# Side-chain replacements in a nanobody against a VOC domain protein

The target is a VOC domain-containing protein from Gammaproteobacteria.

Target sequence: MHLDHTVVPSHDSQHAAAFYEDILGLENLGYYSPFYAVAVDDYLKLLFINKDQVDSRHYAFIVSEQEYERIFNRIKSNPTIDFGDSPSDRHNKQIYHSDKRTGFYFDDDDGHILEVIKIEH

Starting nanobody, numbered sequentially along the chain: QVQLQESGGGLVQPGGSLRLSCAASGSTFSGHNAGWYRQAPGKQREPVAISLAGGSTIYAEPVKGRFTISRDNAQNKVYLQMNSLKPEDTAVYYCWLYLKSVQGKSWGQGTQVTVSS

Predicted starting complex, target first:
């Protein structure tokens, strides 16, 4: 079983797709009415849709070592994005290490909590 | 260098069918997202269909139910089966391959599709 897609509410779906492309390096698939879409992996799409009310959601991404370094470097060099080591403190500029996982949390521009995880071997 | 070459375009009557083919060299469709765009005269290039590497697809609304994207990874090709063709489908059709290494698409040269009575 593979999840084919999930809908992500956004205040500006075009901007949201660009943010995930620019920060996480996800492929921007463009506009497929009423959605702006990005590819997460070989199977999963995120479908951003404009909404007036956006409840915060949480998305966690397991990434390769090389992807982790690229994403983390983009976040560290972006003064508008904070990060942290827990879902409750995404601003303390710390990363976590737990049970062969290294990761961090940050917010997108819609208030969704994004988590980036690499697996230690 | 990645190179893509489309084929299978031509003149067809309304209601007819065509199958476009896209061959790749310098990279593979296996493991990469690929798709088709089209451009009608005087219009912007617009998306038609996408195939993710794992087989997930998405279609533009005007072609949904009429067009089918497919892959032959063994022959390193992607296809667009176009059924129930309409005059508004007249365009140059471009295939593309997304290269994660440069975070960008590689494009073909295009093949003309003309739907006319």
């Amino acid at each position: 079983m593979h999840l084919d897609h999930t809908v992500v509410p956004s205040h500006d779906s075009q901007h949201a797709a660009a943010f995930y492309e620019d920060i996480l390096g996800l492929e921007n698939l463009g506009y497929y009415s009423p959605f702006y879409a990005v590819a997460v992996d070989d199977y999963l799409k995120l479908l951003f849709i404009n909404k007036d009310q956006v409840d915060s959601r949480h998305y966690a991404f397991i990434v390769s070592e090389q992807e982790y370094e690229r994403i983390f470097n983009r976040i560290k060099s972006n003064p508008t994005i904070d990060f942290g080591d827990s879902p409750s403190d995404r601003h303390n500029k710390q990363i976590y290490h737990s049970d062969k996982r290294t990761g961090f949390y940050f917010d997108d521009d819609d208030g969704h909590i994004l988590e980036v995880i690499k697996i230690e071997h | 260098q990645v190179q893509l070459q489309e084929s299978g375009g031509g003149l067809v009557q309304p209601g007819g069918s065509l199958r476009l083919s896209c061959a790749a060299s310098g990279s593979t469709f296996s493991g990469h997202n690929a798709g088709w765009y089209r451009q009608a005269p005087g219009k912007q290039r617009e998306p038609v269909a996408i195939s993710l590497a794992g087989g997930s697809t998405i279609y533009a609304e005007p072609v949904k139910g009429r067009f089918t994207i497919s892959r032959d990874n063994a022959q390193n090709k992607v296809y667009l089966q176009m059924n129930s063709l309409k005059p508004e489908d007249t365009a140059v059709y471009y295939c593309w391959l997304y290269l994660k290494s440069v975070q960008g698409k590689s494009w073909g040269q295009g093949t003309q599709v003309t739907v006319s009575s």

Every structure and outcome described here is a computed prediction, with no binding measurements behind it.

## I58→M

Replacing I58 in the nanobody's CDR2 with methionine improves the modelled interface. Isoleucine contacts only target Y32, whereas methionine also reaches A37, K45 and L47, all on target strands. Its longer, flexible side chain probably spreads over this surface more easily than a branched one. This candidate becomes the parent sequence, the basis for further replacements and comparisons.

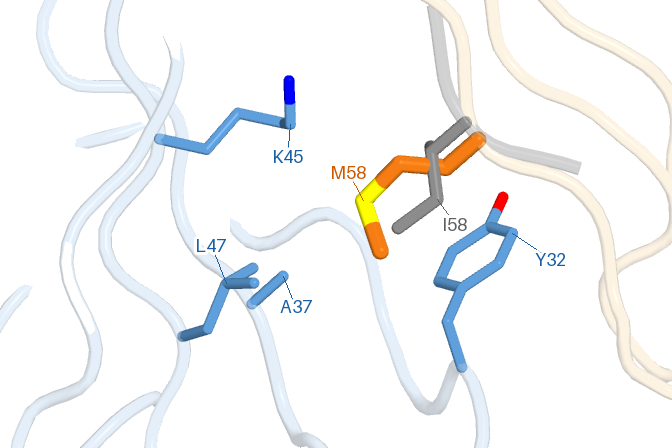
I58→M beside target Y32, A37, K45 and L47, with the old side chain in gray, the new one in orange and target residues in blue. Only one of the repeated predictions is pictured each time, with dashes for its possible hydrogen bonds; a bond that most other predictions lack is treated as absent in the text.

## G54→K

With lysine at CDR2 position 54, the modelled interface deteriorates sharply. In the parent sequence, G54 forms a backbone-to-backbone hydrogen bond with D42 in a target loop; the candidate has no reliable binding pose. Glycine can adopt backbone angles that are difficult for other residues, which may matter more here than attraction between lysine and aspartate.

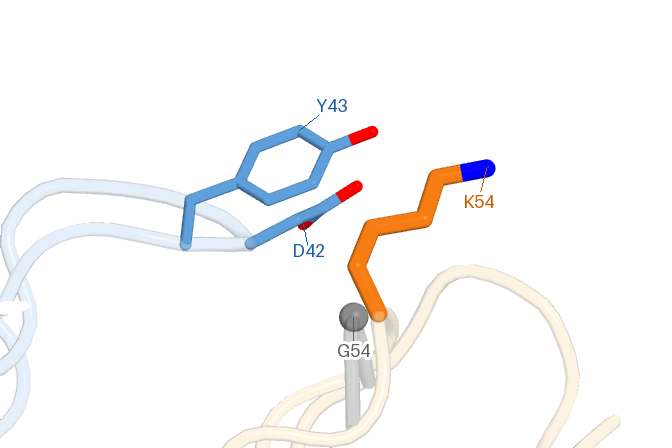
G54→K near target D42 and Y43.

## A53→G/S56→I/M58→I/Y98→W

Three replacements in CDR2 and one in CDR3 together cause a large deterioration of the modelled interface. In the parent sequence, A53 rests against target D42, S56 hydrogen-bonds to D4 and K45, M58 covers the patch around Y32, and Y98 lies against E27. The candidate cannot be placed on the target with confidence. Returning to I58 undoes an earlier gain, but the shares of the four replacements cannot be separated, and none is kept.

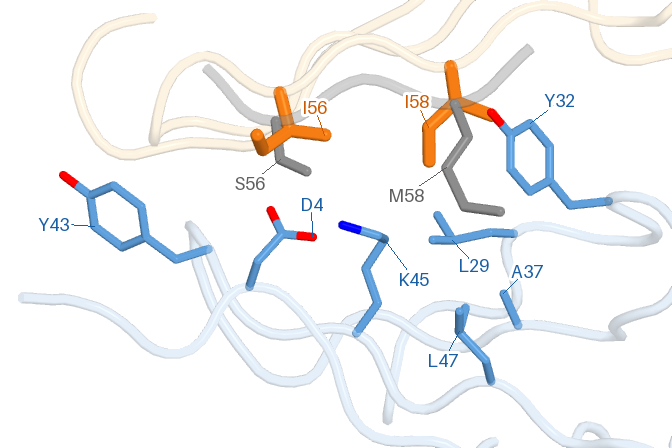
M58→I and S56→I among target residues including D4, Y32, Y43 and K45.

## S56→D

The modelled interface deteriorates severely when CDR2 residue S56 becomes aspartate. Serine hydrogen-bonds to target D4 and K45, while the candidate has no dependable pose. Although a carboxylate could pair with K45, it would also lie near the acidic D4, so repulsion is a plausible cause. Serine stays.

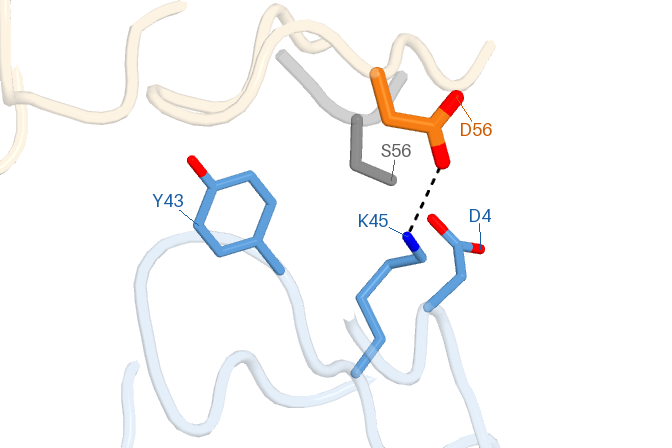
S56→D with target D4, Y43 and K45.

## Y98→V

Valine in place of CDR3 residue Y98 makes the modelled interface deteriorate greatly. Both side chains touch E27 on a target strand, so the identity of the partner does not explain the loss. A small branched group probably covers this surface less well than an aromatic ring. The parent sequence keeps tyrosine.

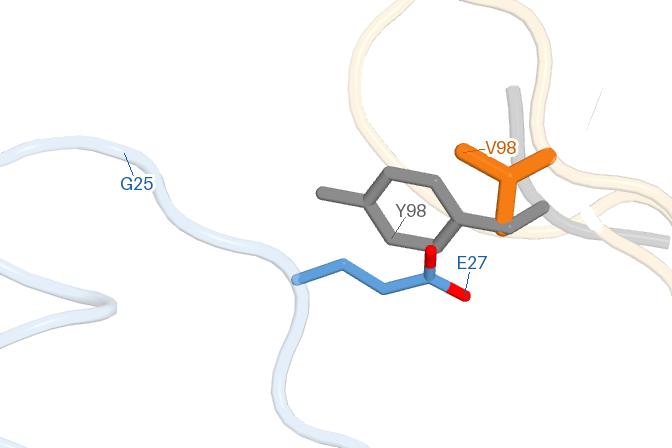
Y98→V beside target G25 and E27.

## N33→K

A steep deterioration of the modelled interface follows the replacement of N33, in CDR1, by lysine. Asparagine lies against target E27 and hydrogen-bonds to it; with lysine, no convincing pose emerges. The opposite charges look complementary, but lysine may be too long for a space that suits a short amide. The replacement is dropped.

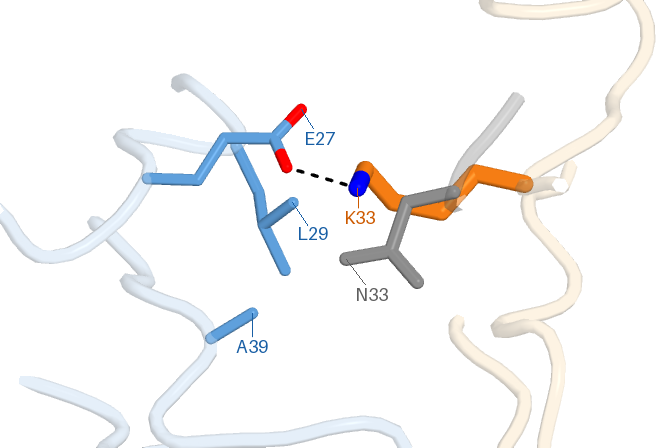
N33→K near target E27, L29 and A39.

## Q103→E

Changing CDR3 residue Q103 to glutamate improves the modelled interface. Glutamine hydrogen-bonds to target R74 and the backbone of G25. Glutamate instead rests against G25 and R70 and forms salt bridges with both R70 and R74, two helical arginines. Since the side chains are nearly the same shape, the added charge is the likely benefit.

Elsewhere, nanobody M58 trades target A37 for L29, W96 meets E27, and Y98 gains a hydrogen bond to the G25 backbone, while N33 loses its packing against E27 but keeps the hydrogen bond. E103 joins M58 in the parent sequence.

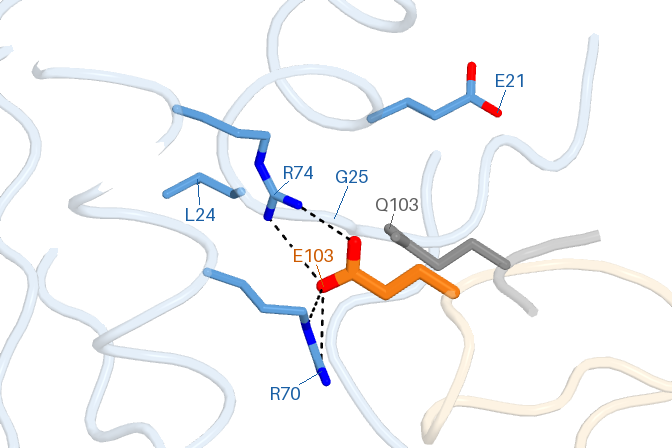
Q103→E with target G25, R70 and R74.

## A53→K

When CDR2 residue A53 becomes lysine, the modelled interface deteriorates markedly. Lysine preserves alanine's contact with target D42 and even adds a salt bridge to it, so the contacts alone do not account for the result. The longer side chain may be hard to accommodate beside the target loop. A new salt bridge need not mean a better design, and alanine remains.

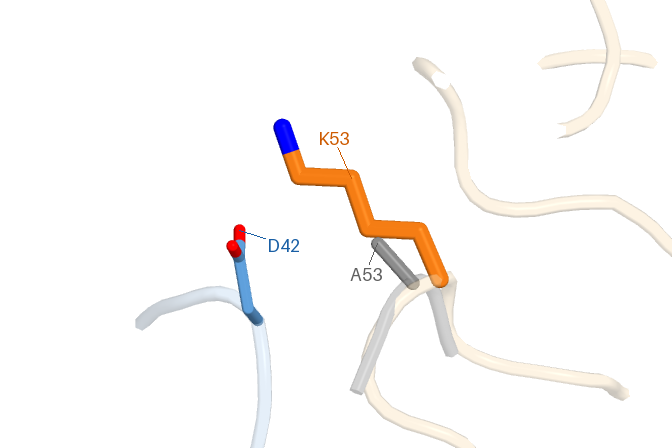
A53→K beside target D42.

## N33→L/I50→V/L52→V/S56→R

This candidate alters one position in CDR1 and three in CDR2, and its modelled interface deteriorates drastically. In the parent sequence, N33 hydrogen-bonds to target E27, I50 contacts L29 and Y32, L52 contacts D42, Y43 and K45, and S56 hydrogen-bonds to D4 and K45. No trustworthy pose remains. The set removes an amide, shortens two hydrophobic side chains and introduces a bulky positive group, any of which could contribute. All four are discarded.

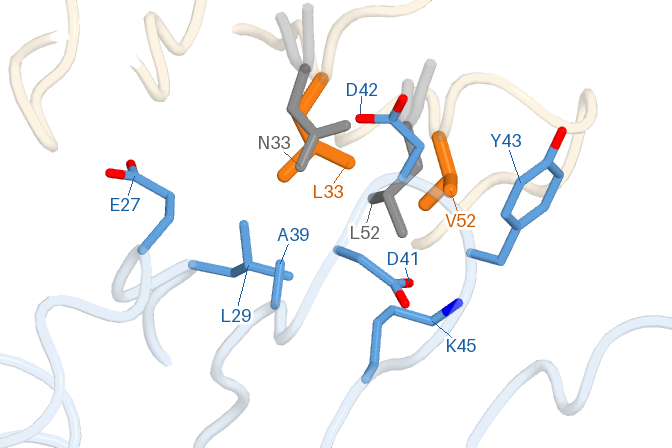
L52→V and N33→L among target residues including E27, D42, Y43 and K45.

## M58→L

Leucine at CDR2 position 58 causes the modelled interface to deteriorate. Methionine in the current parent sequence touches target L29, Y32 and K45, but leucine retains only the last two. Together with the isoleucine result, this suggests that reach and flexibility count here as well as hydrophobicity. Methionine is retained.

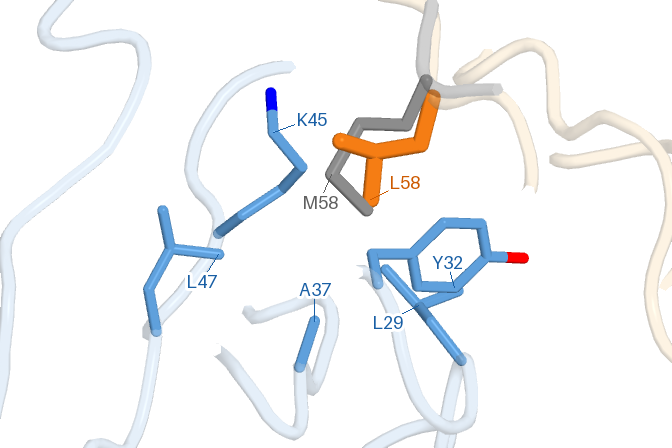
M58→L with target residues including L29, Y32 and K45.

## L52→I

The modelled interface deteriorates on exchanging CDR2 residue L52 for its isomer, isoleucine. Leucine lies against target D42, Y43 and K45. Isoleucine keeps K45 and picks up L29 but gives up the two loop residues, and nanobody M58 loses its own contact with L29. Branching closer to the backbone seems to direct the side chain away from the loop, so L52 stays.

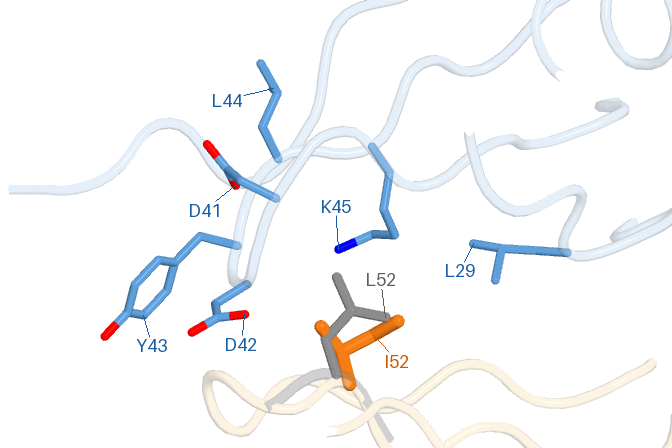
L52→I among target residues including L29, D42, Y43 and K45.

## A53→I

With isoleucine replacing A53 in CDR2, the modelled interface deteriorates. Contact with target D42 persists, but the extra bulk finds no new partner, and nanobody M58 shifts from target L29 to A37. Both a charged and a hydrophobic enlargement fare worse than alanine, which points to a preference for a small side chain. The parent sequence is unchanged.

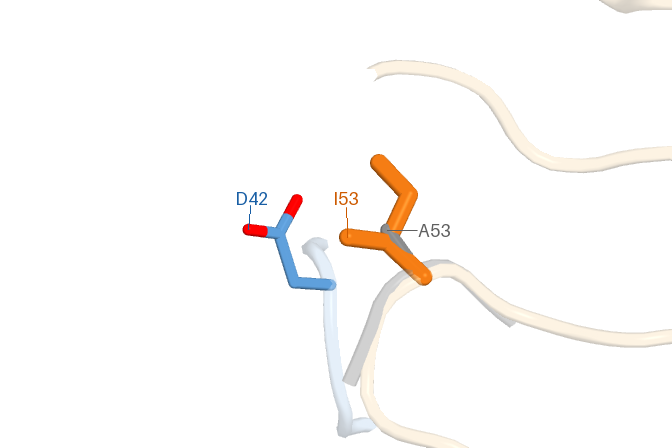
A53→I beside target D42.

## S101→G

Removing the side chain of CDR3 residue S101 leads to a deterioration of the modelled interface. Serine and glycine both hydrogen-bond to target R70 through their backbone, leaving the loss unexplained by contacts. Glycine may make the loop too flexible. The replacement is not carried forward.

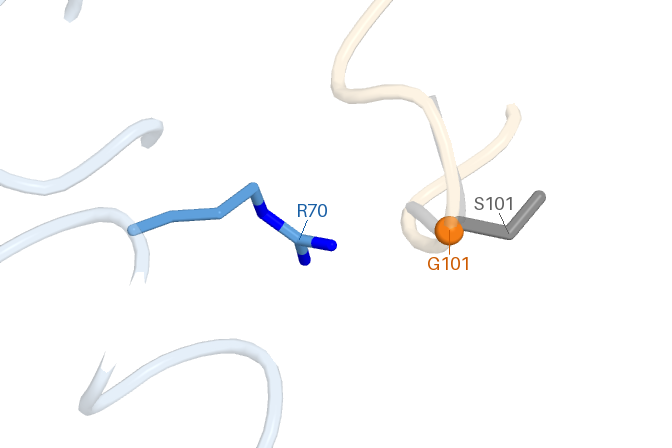
S101→G near target R70.

## S56→W

Tryptophan at CDR2 position 56 makes the modelled interface deteriorate dramatically. In place of the parent sequence's serine hydrogen bonds to target D4 and K45, there is no well-defined pose to inspect. The large indole ring probably lacks room among these residues. The parent sequence keeps S56.

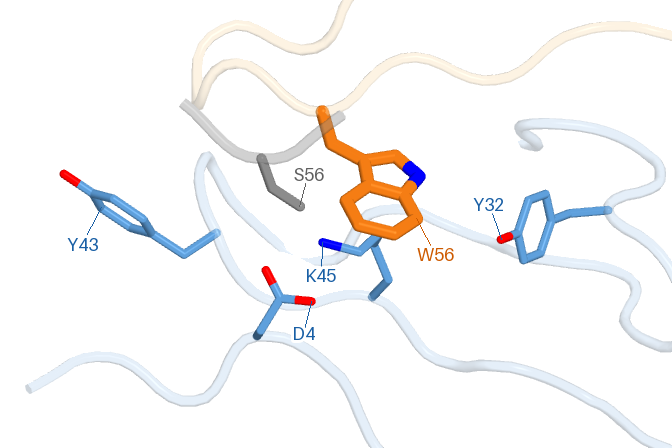
S56→W with target D4, Y32, Y43 and K45.

## Y98→W

The modelled interface improves when CDR3 residue Y98 alone becomes tryptophan. Tyrosine contacts target E27 and hydrogen-bonds to the G25 backbone. Tryptophan gives up that bond but lies across both L26 and E27, and its broader ring probably repays the loss. Nanobody N33 also gains a hydrogen bond to the backbone of target D41, while M58 loses contact with L29.

W98 enters the parent sequence. It also belonged to an earlier, unsuccessful set of four replacements, showing that a poor combination can contain a useful member.

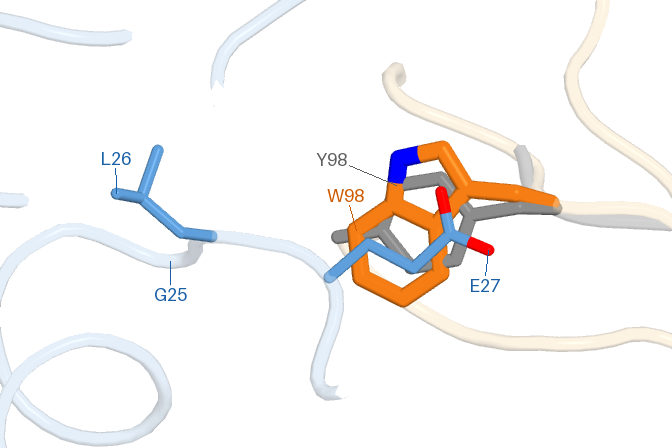
Y98→W beside target G25, L26 and E27.

## W98→R

Arginine at the same CDR3 position brings a major deterioration of the modelled interface. It still touches target E27, without forming a salt bridge, and loses tryptophan's contact with L26. Nanobody N33 and framework residue Y37 lose hydrogen bonds to the target backbone at D41 and L29, respectively, and E103 no longer rests on G25. New contacts, M58 with target L47 and a K100 salt bridge to target D42, do not compensate. As with valine, the absence of an aromatic ring is a likely cause, and W98 is kept.

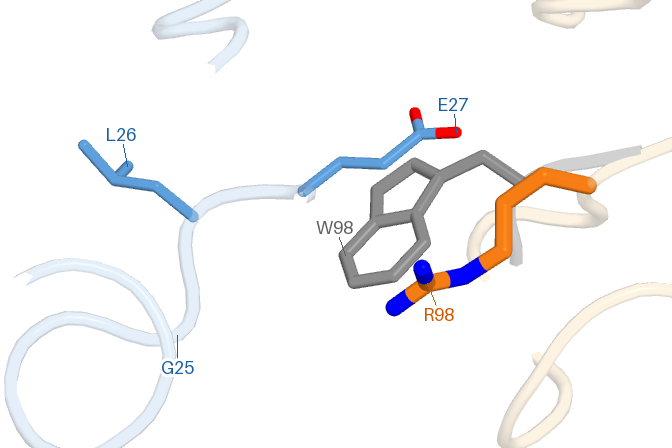
W98→R beside target G25, L26 and E27.

## S56→P/S101→D/V102→I/G104→S

One replacement in CDR2 and three in CDR3 jointly improve the modelled interface. P56 exchanges serine's hydrogen bonds to target D4 and K45 for packing against Y43. D101 forms a backbone hydrogen bond to target R70, which S101 only grazes in the current parent sequence. Positions 102 and 104 make no consistent target contact before or after.

Compact proline may suit the space and stiffen CDR2, and aspartate may benefit from the nearby positive charge, but no single replacement can be credited. The result does show that the S56 hydrogen bonds are dispensable in this combination. All four replacements are carried forward.

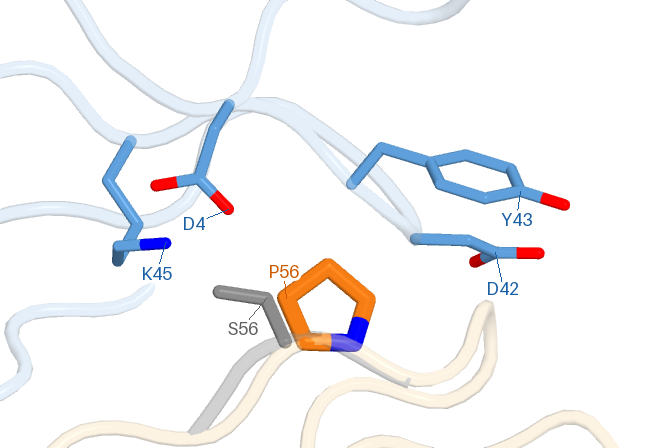
S56→P with target D4, D42, Y43 and K45.

## What the predictions favor

The best design overall carries S56→P/I58→M/Y98→W/S101→D/V102→I/Q103→E/G104→S. Its modelled interface is confidently predicted and greatly improved over that of the starting nanobody.

Final sequence: QVQLQESGGGLVQPGGSLRLSCAASGSTFSGHNAGWYRQAPGKQREPVAISLAGGPTMYAEPVKGRFTISRDNAQNKVYLQMNSLKPEDTAVYYCWLWLKDIESKSWGQGTQVTVSS

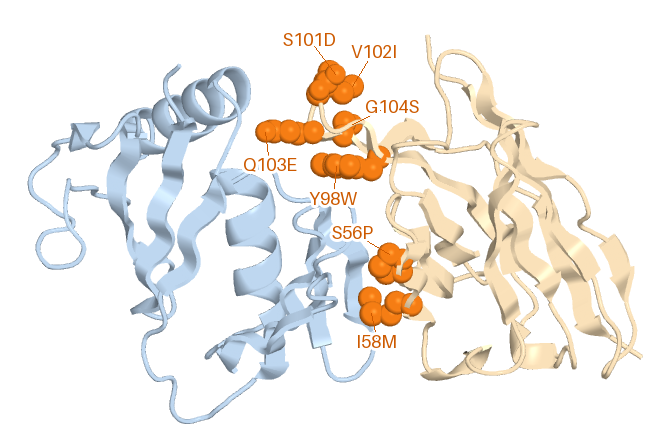
The final complex, with the target in pale blue, the nanobody in pale orange and side chains that differ from the start as orange spheres.

On the target strands, the predictions favor broad nonpolar coverage. Nanobody P47, I50, M58 and A60 gather around target Y32, with flexible methionine preferred to either branched alternative tested at 58. W96 and W98 cover target L26, E27 and L29, and position 98 favors a large aromatic ring. The short amide of N33 hydrogen-bonds to target E27 and the D41 backbone, while nanobody Y37 and K105 bond to the backbone of target L29 and N28.

Around the target loop containing D42 and Y43, the preference is for a close fit: leucine at nanobody position 52, alanine at 53, glycine at 54 and a compact residue at 56, either serine or, with its accompanying replacements, proline. At the target's helical surface, complementary charge is favored. Nanobody E103 pairs with R70 and R74, supported by the D101 backbone at R70 and a K100 salt bridge to E67.

The predictions argue against isoleucine at nanobody position 52, bulk at 53, aspartate or tryptophan at 56, valine or arginine at 98, and glycine at 101. They also discourage adding positive charge merely because an acidic target residue is near: lysine at 33, 53 or 54 is strongly disfavored in each case.